The target is a peptidase from Bacteroidota, possibly a single domain of it.

Target sequence: MGTSLWKVTALRDNSKLKKGMSAEIFQANSVNKPSQRVICENLNSKYGTSISEGSCGLTNFDIIKLS

Starting nanobody, numbered sequentially along the chain: EVQLQASGGGLVQAGGSLRLSCAASGRTSSIAVTAWFRQAPGKEREFVTAIIFEHNHPSYTDSVKGRFTISRDNAKNTVYLEMNSLKPEDTAVYYCATRVNLKKNNIYGDRAYDYWGQGTQVTVSS

Predicted complex (target, then binder):
Amino acid sequence: MGTSLWKVTALRDNSKLKKGMSAEIFQANSVNKPSQRVICENLNSKYGTSISEGSCGLTNFDIIKLS
Amino acid sequence: EVQLQASGGGLVQAGGSLRLSCAASGRTSSIAVTAWFRQAPGKEREFVTAIIFEHNHPSYTDSVKGRFTISRDNAKNTVYLEMNSLKPEDTAVYYCATRVNLKKNNIYGDRAYDYWGQGTQVTVSS
């Protein structure tokens, strides 16, 4: 199976997570949206931050499948 | 087994434009993502942009969005970075990098990339 590509965008501040932070994340061999852990890792890599995984609960994000 | 050649850097005044090229050779059919990173003196290397080949989708760091455009020419095995409205803050050595596997879903970290070109210097004067 191929990959799926997702865009996540923070809807609100939550600790070090800031509203408007976003990332494009692909999921290999999966059609499921990114997990909380994966979102946290991608945002920290993109922004150079140390957001805790607990701050990245899925309800804090707009999550869109791009392809 | 993939070799990358980055070129197109130079000195330009603020507001100017440059086009960087990243030419790939070797096992180019295996490339899944090509990205540009940059490193200014005294700073850590940072993500600028990437293009995800399967999805033909560009991603950009926030500070370059709307000013930089990544594209590819498959016939030439070359990825381009068109940089417009350049600012002194864009001054850095620019590196292109590729990855051939998709196990990691993080395109933003430099550790995700398997092959790297030598850098090309971009200097933007005020």

All structures and effects here come from a prediction model, not from measurement, and real binding may differ.

Q: The starting nanobody is the template, the design each variant is compared with. What happens with E54->T + N106->H + I107->M + Y108->N?

A: The variant comes out far behind in the prediction. In the template, E54 of CDR2 hydrogen-bonds to the target's T3. In CDR3, N106 touches N42 and hydrogen-bonds to S45 on a target helix, while I107 rests on the target's F26. Y108 lies against the target's A23, N42, S45 and K46 and hydrogen-bonds to E24, bridging strand and helix. The variant has no reliable placement, and no single substitution can be blamed.

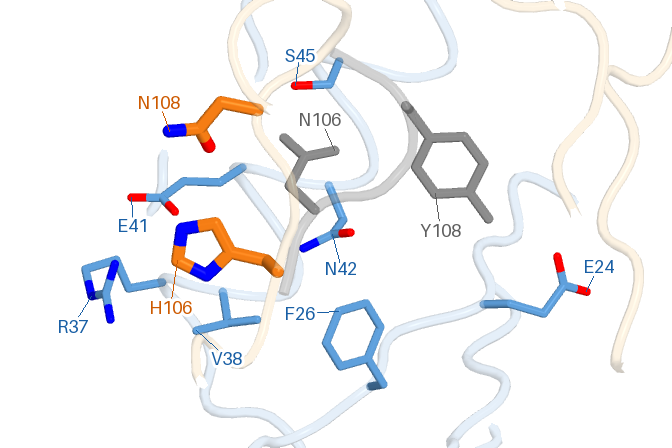
Y108->N and N106->H laid onto the template's pose near target E24, N42 and S45, with old side chains gray, new ones orange and target residues blue. Dashes in these pictures mark polar contacts in a single prediction; the text counts only contacts that most of the models share.

Q: How does S59->G + K104->E + N106->L + Y108->R fare?

A: Predicted binding is much weaker. Glycine cannot make the side-chain hydrogen bond from S59 in CDR2 to target E24, and leucine lacks the polar group of N106. K104 only grazes target F26. Arginine replaces the ring at 108 with a flexible, charged chain. The model cannot settle on a pose, so these effects cannot be separated.

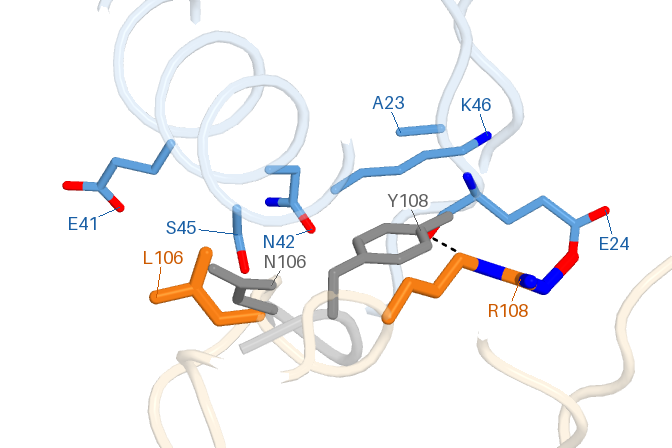
Y108->R and N106->L beside target E24, N42, S45 and K46.

Q: What is the effect of E54->L + H55->F + N106->T?

A: The predicted effect is negative. L54 loses the hydrogen bonds to target T3 and finds no steady partner. H55, in CDR2, hydrogen-bonds to target T3 and S67 and lies on S4 and L5, whereas F55 makes only packing contacts, with L5, F26 and S67. T106 hydrogen-bonds to target N42 instead of S45. New hydrogen bonds also form from binder H57 to target E24 and from binder N105 to the F26 backbone, so gained contacts do not guarantee a better prediction.

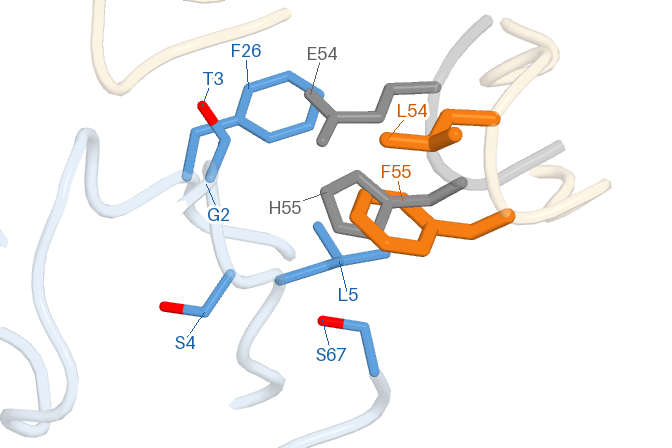
H55->F and E54->L near target T3, L5, F26 and S67.

Q: Where does H55->W + S59->M + N105->I leave the design?

A: It comes out about level in the prediction, and the template stays. Each substitution trades hydrogen bonding for nonpolar contact. W55 leans on target T3 and F26, and M59 lies against E24. I105 moves onto F26, where N105 touched target I25 and V38 and hydrogen-bonded to Q27. Binder I52 and E54 lose their contacts with L5 and T3, while H57 gains a hydrogen bond to E24. Gains and losses may roughly cancel.

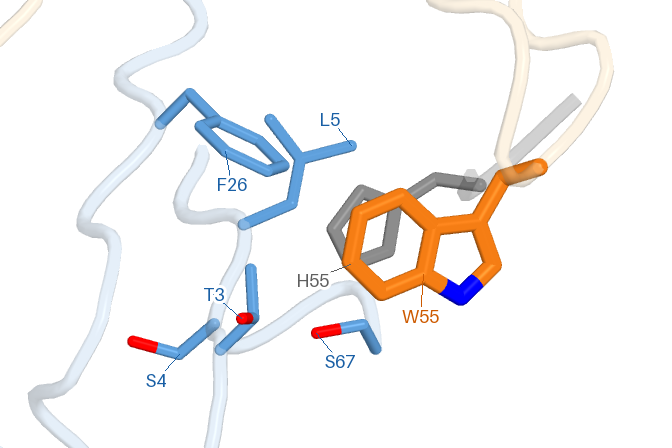
H55->W among target T3, L5, F26 and S67.

Q: What about H55->F + R99->M + N101->S + N106->T?

A: This variant is predicted to bind more tightly and becomes the template. F55 sits against target T3, L5 and S67, where a nonpolar ring plausibly suits the leucine. T106 hydrogen-bonds to target N42, as does the backbone of binder N105, although E54 loses its bonds to T3. In CDR3, position 99 only brushes target F26 and position 101 has no steady contact, before or after.

H55->F + N106->T also appeared in the variant with E54->L, which fell behind. The difference therefore involves positions 54, 99 or 101, and the contacts do not say which.

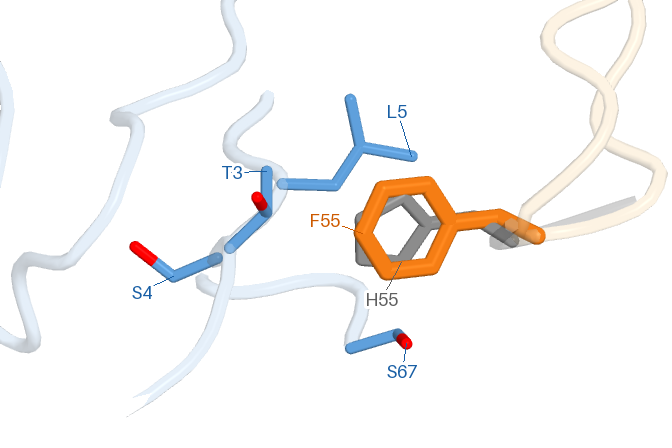
H55->F beside target T3, S4, L5 and S67.

Q: How does M99->I + L102->P + Y108->A compare with this template?

A: It is far less likely to bind, by the model. Of the tyrosine's contacts, A108 keeps only target S45, and the hydrogen bond to the E24 backbone is gone. P102 in CDR3 leaves target F26 and just skims A28, binder I107 also comes off F26, and I99 has no steady contact. Binder I52 and F55 pick up F26, but this apparently cannot replace the grip of CDR3.

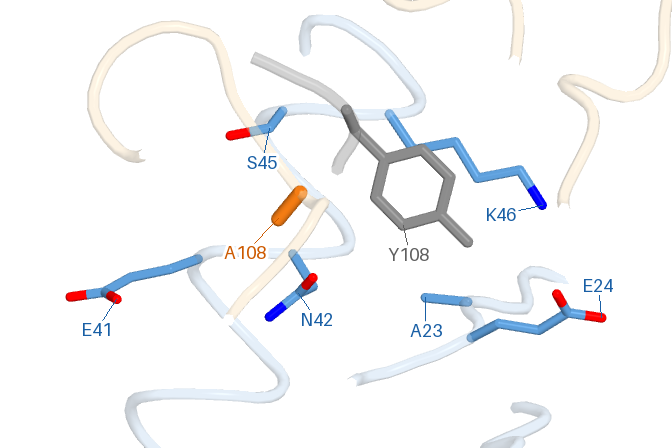
Y108->A near target A23, E24, N42, S45 and K46.

Q: What does F55->H + H57->I + T106->I do?

A: Predicted binding is weaker. H55 touches only target S67, giving up the phenylalanine's contacts with T3 and L5. In CDR2, I57 keeps target L5 but loses E24. I106 lies against target E41 and has no hydroxyl to bond with N42. Any of these losses could contribute.

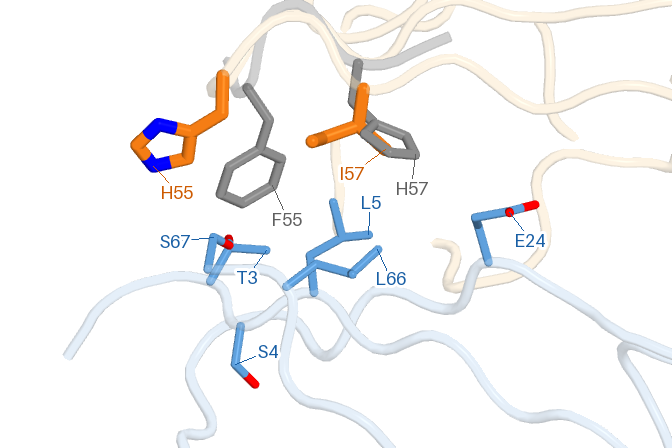
F55->H and H57->I near target T3, L5, E24 and S67.

Q: What follows from I52->W + L102->T + K104->Y + Y108->L?

A: The predicted effect is strongly negative. I52 in CDR2 and K104 in CDR3 only graze target L5 and F26, respectively, and both become large aromatics. T102 offers F26 less nonpolar surface than leucine, and L108 has neither ring nor hydroxyl. No dependable pose emerges. Losing Y108 is a suspect, since all the steep drops so far share it.

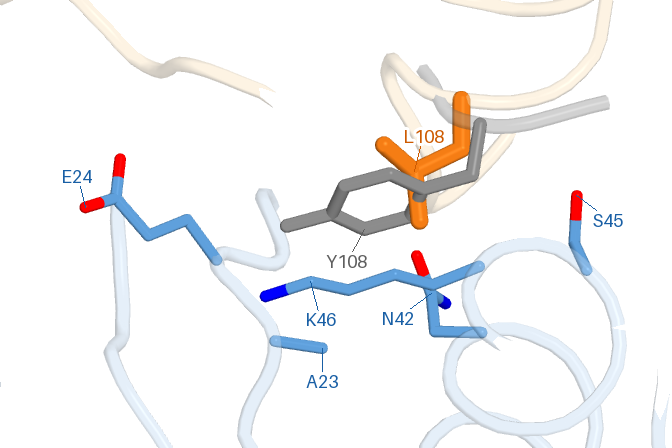
Y108->L beside target A23, E24, N42, S45 and K46.

Q: What happens with E54->I alone?

A: It comes out ahead in the prediction and joins the template. E54 hardly reaches target T3 at this stage, whereas I54 packs against that loop residue. A branched nonpolar side chain may suit the threonine's methyl group better than a carboxylate with no bond to make. Nonpolar character alone may not suffice, since L54 found no steady contact in an earlier background.

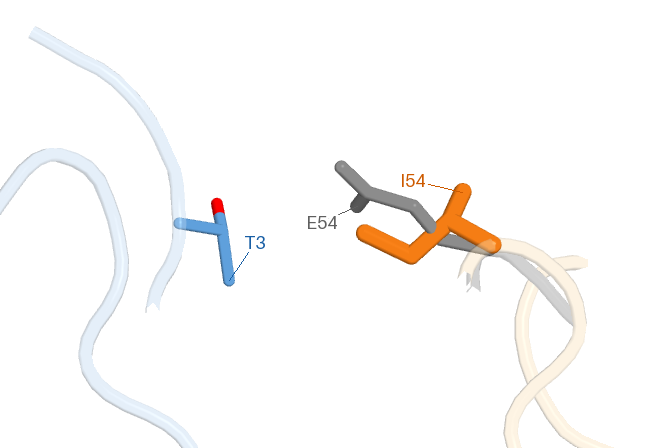
E54->I next to target T3.

Q: And Y108->H alone?

A: The variant is predicted to bind much more weakly. H108 still lies against target A23, S45 and K46 and also touches E24, but it loses the contact with N42 and the hydrogen bond to the E24 backbone. This isolates position 108. The smaller ring probably cannot fill the space by the helix and reach the strand's backbone as tyrosine does.

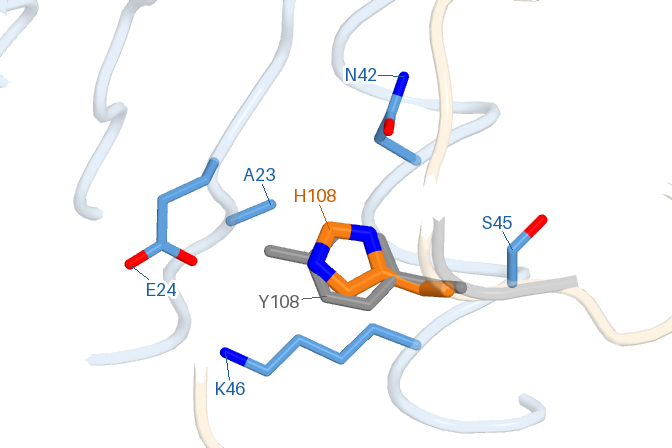
Y108->H among target A23, E24, N42, S45 and K46.

Q: How does P58->T + K104->G + G109->A turn out?

A: Predicted binding is stronger, and all three substitutions are carried forward. Position 58 in CDR2 and positions 104 and 109 in CDR3 only brush target E24, F26 and S45, respectively, both before and after. The contacts do not explain the gain. Exchanging proline and glycine alters backbone freedom, so loop shape may be involved.

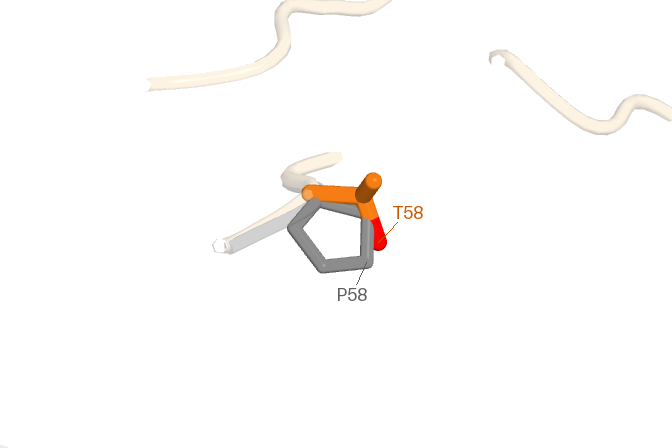
P58->T, with no target residue close enough to be drawn.

Q: What is the effect of N56->D?

A: The prediction is essentially unchanged, and the template keeps N56. Neither residue at this CDR2 position holds a steady contact with the target, so the added negative charge probably has little to act on.

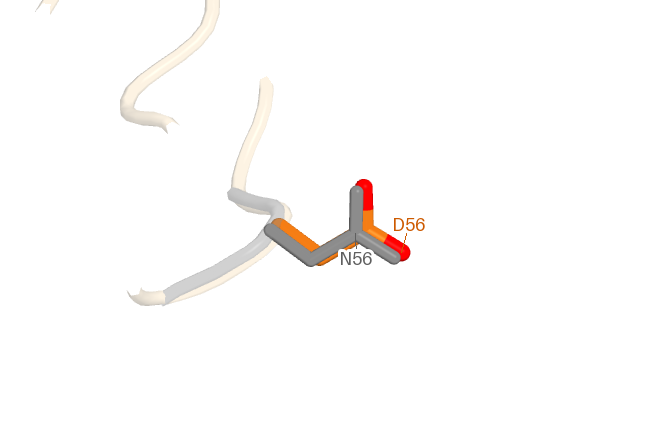
N56->D, with no target residue near enough to appear.

Q: How does F55->L + S59->N + Y108->V fare?

A: By the model, it is much less likely to bind. Leucine removes the ring lying on target T3, S4, L5 and S67, and asparagine replaces the serine bonded to E24. Valine is short and cannot make the tyrosine's hydrogen bond. With the pose unresolved, the change at 108 could account for the drop, leaving the other two unjudged.

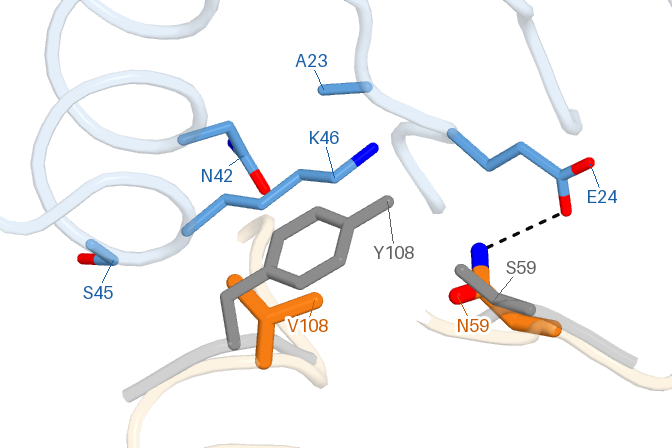
Y108->V and S59->N near target A23, E24, N42, S45 and K46.

Q: What does Y108->Q do by itself?

A: It falls far behind in the prediction, and the model finds no convincing way to dock it. Glutamine can form hydrogen bonds but lacks the broad, rigid face that tyrosine presents to target A23, N42, S45 and K46. Together with the histidine result, this suggests that the site needs tyrosine's size and shape along with its polar tip.

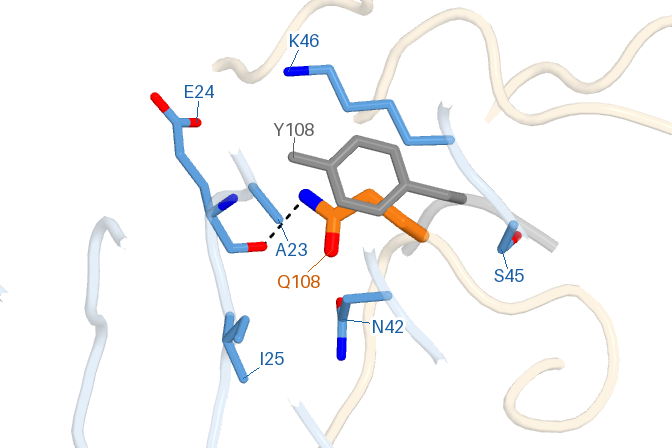
Y108->Q beside target A23, E24, N42, S45 and K46.

Q: What about T106->Y?

A: The predicted effect is large and negative. Y106 packs against target E41 and N42 and hydrogen-bonds to E41, but the threonine's bond to N42 is lost. The added contacts make this hard to read from the interface alone. A small polar residue may hold CDR3 close to the helix in a way that a bulky ring cannot.

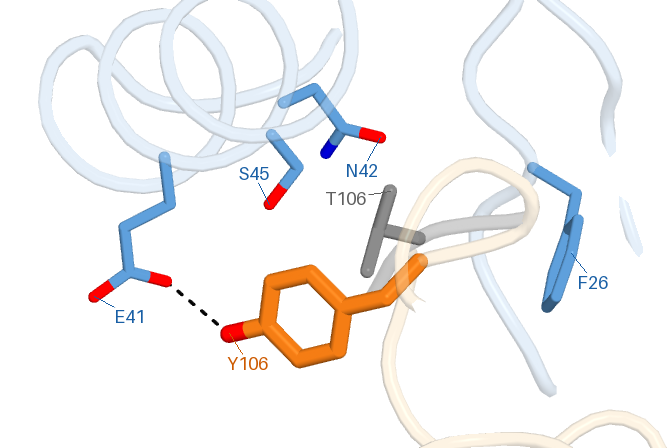
T106->Y near target E41, N42 and S45.

Q: What comes of L102->K + I107->K + Y108->L + R111->K?

A: Predicted binding is far weaker. Lysines replace L102 and I107, putting charge where nonpolar side chains cover target F26. L108 again removes the tyrosine, while R111 in CDR3 has only a glancing contact with target S45 to lose. The pose is too uncertain to show new contacts, and losing Y108 could be enough by itself.

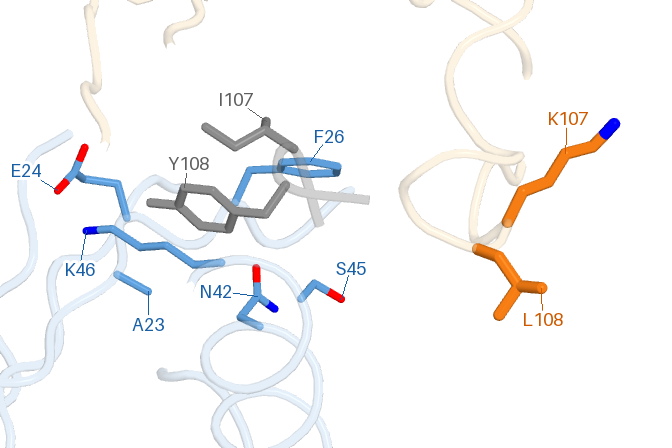
Y108->L and I107->K laid onto the template's pose near target E24, F26, N42 and K46.

The best design carries E54->I + H55->F + P58->T + R99->M + N101->S + K104->G + N106->T + G109->A. It comes out far ahead of the starting nanobody in the prediction, with a confidently modelled interface.

Final sequence: EVQLQASGGGLVQAGGSLRLSCAASGRTSSIAVTAWFRQAPGKEREFVTAIIFIFNHTSYTDSVKGRFTISRDNAKNTVYLEMNSLKPEDTAVYYCATMVSLKGNTIYADRAYDYWGQGTQVTVSS

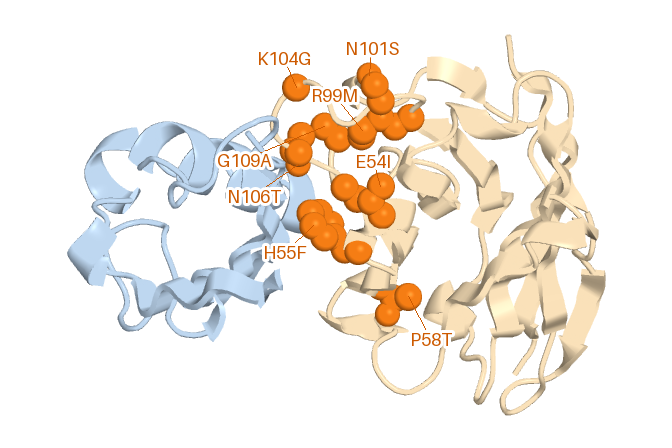
The whole final complex, with the target pale blue, the binder pale orange and side chains that differ from the start as orange spheres.

Against this target, the predictions favor above all a tyrosine at binder position 108, packed against A23 and the helix residues N42, S45 and K46 and hydrogen-bonded to the E24 backbone. Every variant without it falls far behind. At binder position 106 they favor a small polar residue, such as threonine bonded to target N42. The neighbouring N105 also holds the helix, at V38, E41 and N42.

In CDR2, the predictions favor isoleucine at 54 against target T3. The best design also has F55 over target T3, S4, L5 and S67, H57 on L5 and E24, and S59 bonded to E24, while L102 and I107 of CDR3 cover target F26. These five positions change only alongside others, so their individual worth is less certain. Framework D62 forms a salt bridge with target K46 and a hydrogen bond with Y47, and framework K65 sits near the like-charged K7, but neither is tested.

The predictions argue for avoiding replacement of Y108, even by another ring or hydrogen-bond donor, a bulky aromatic at 106, and probably an unpaired charge at 54.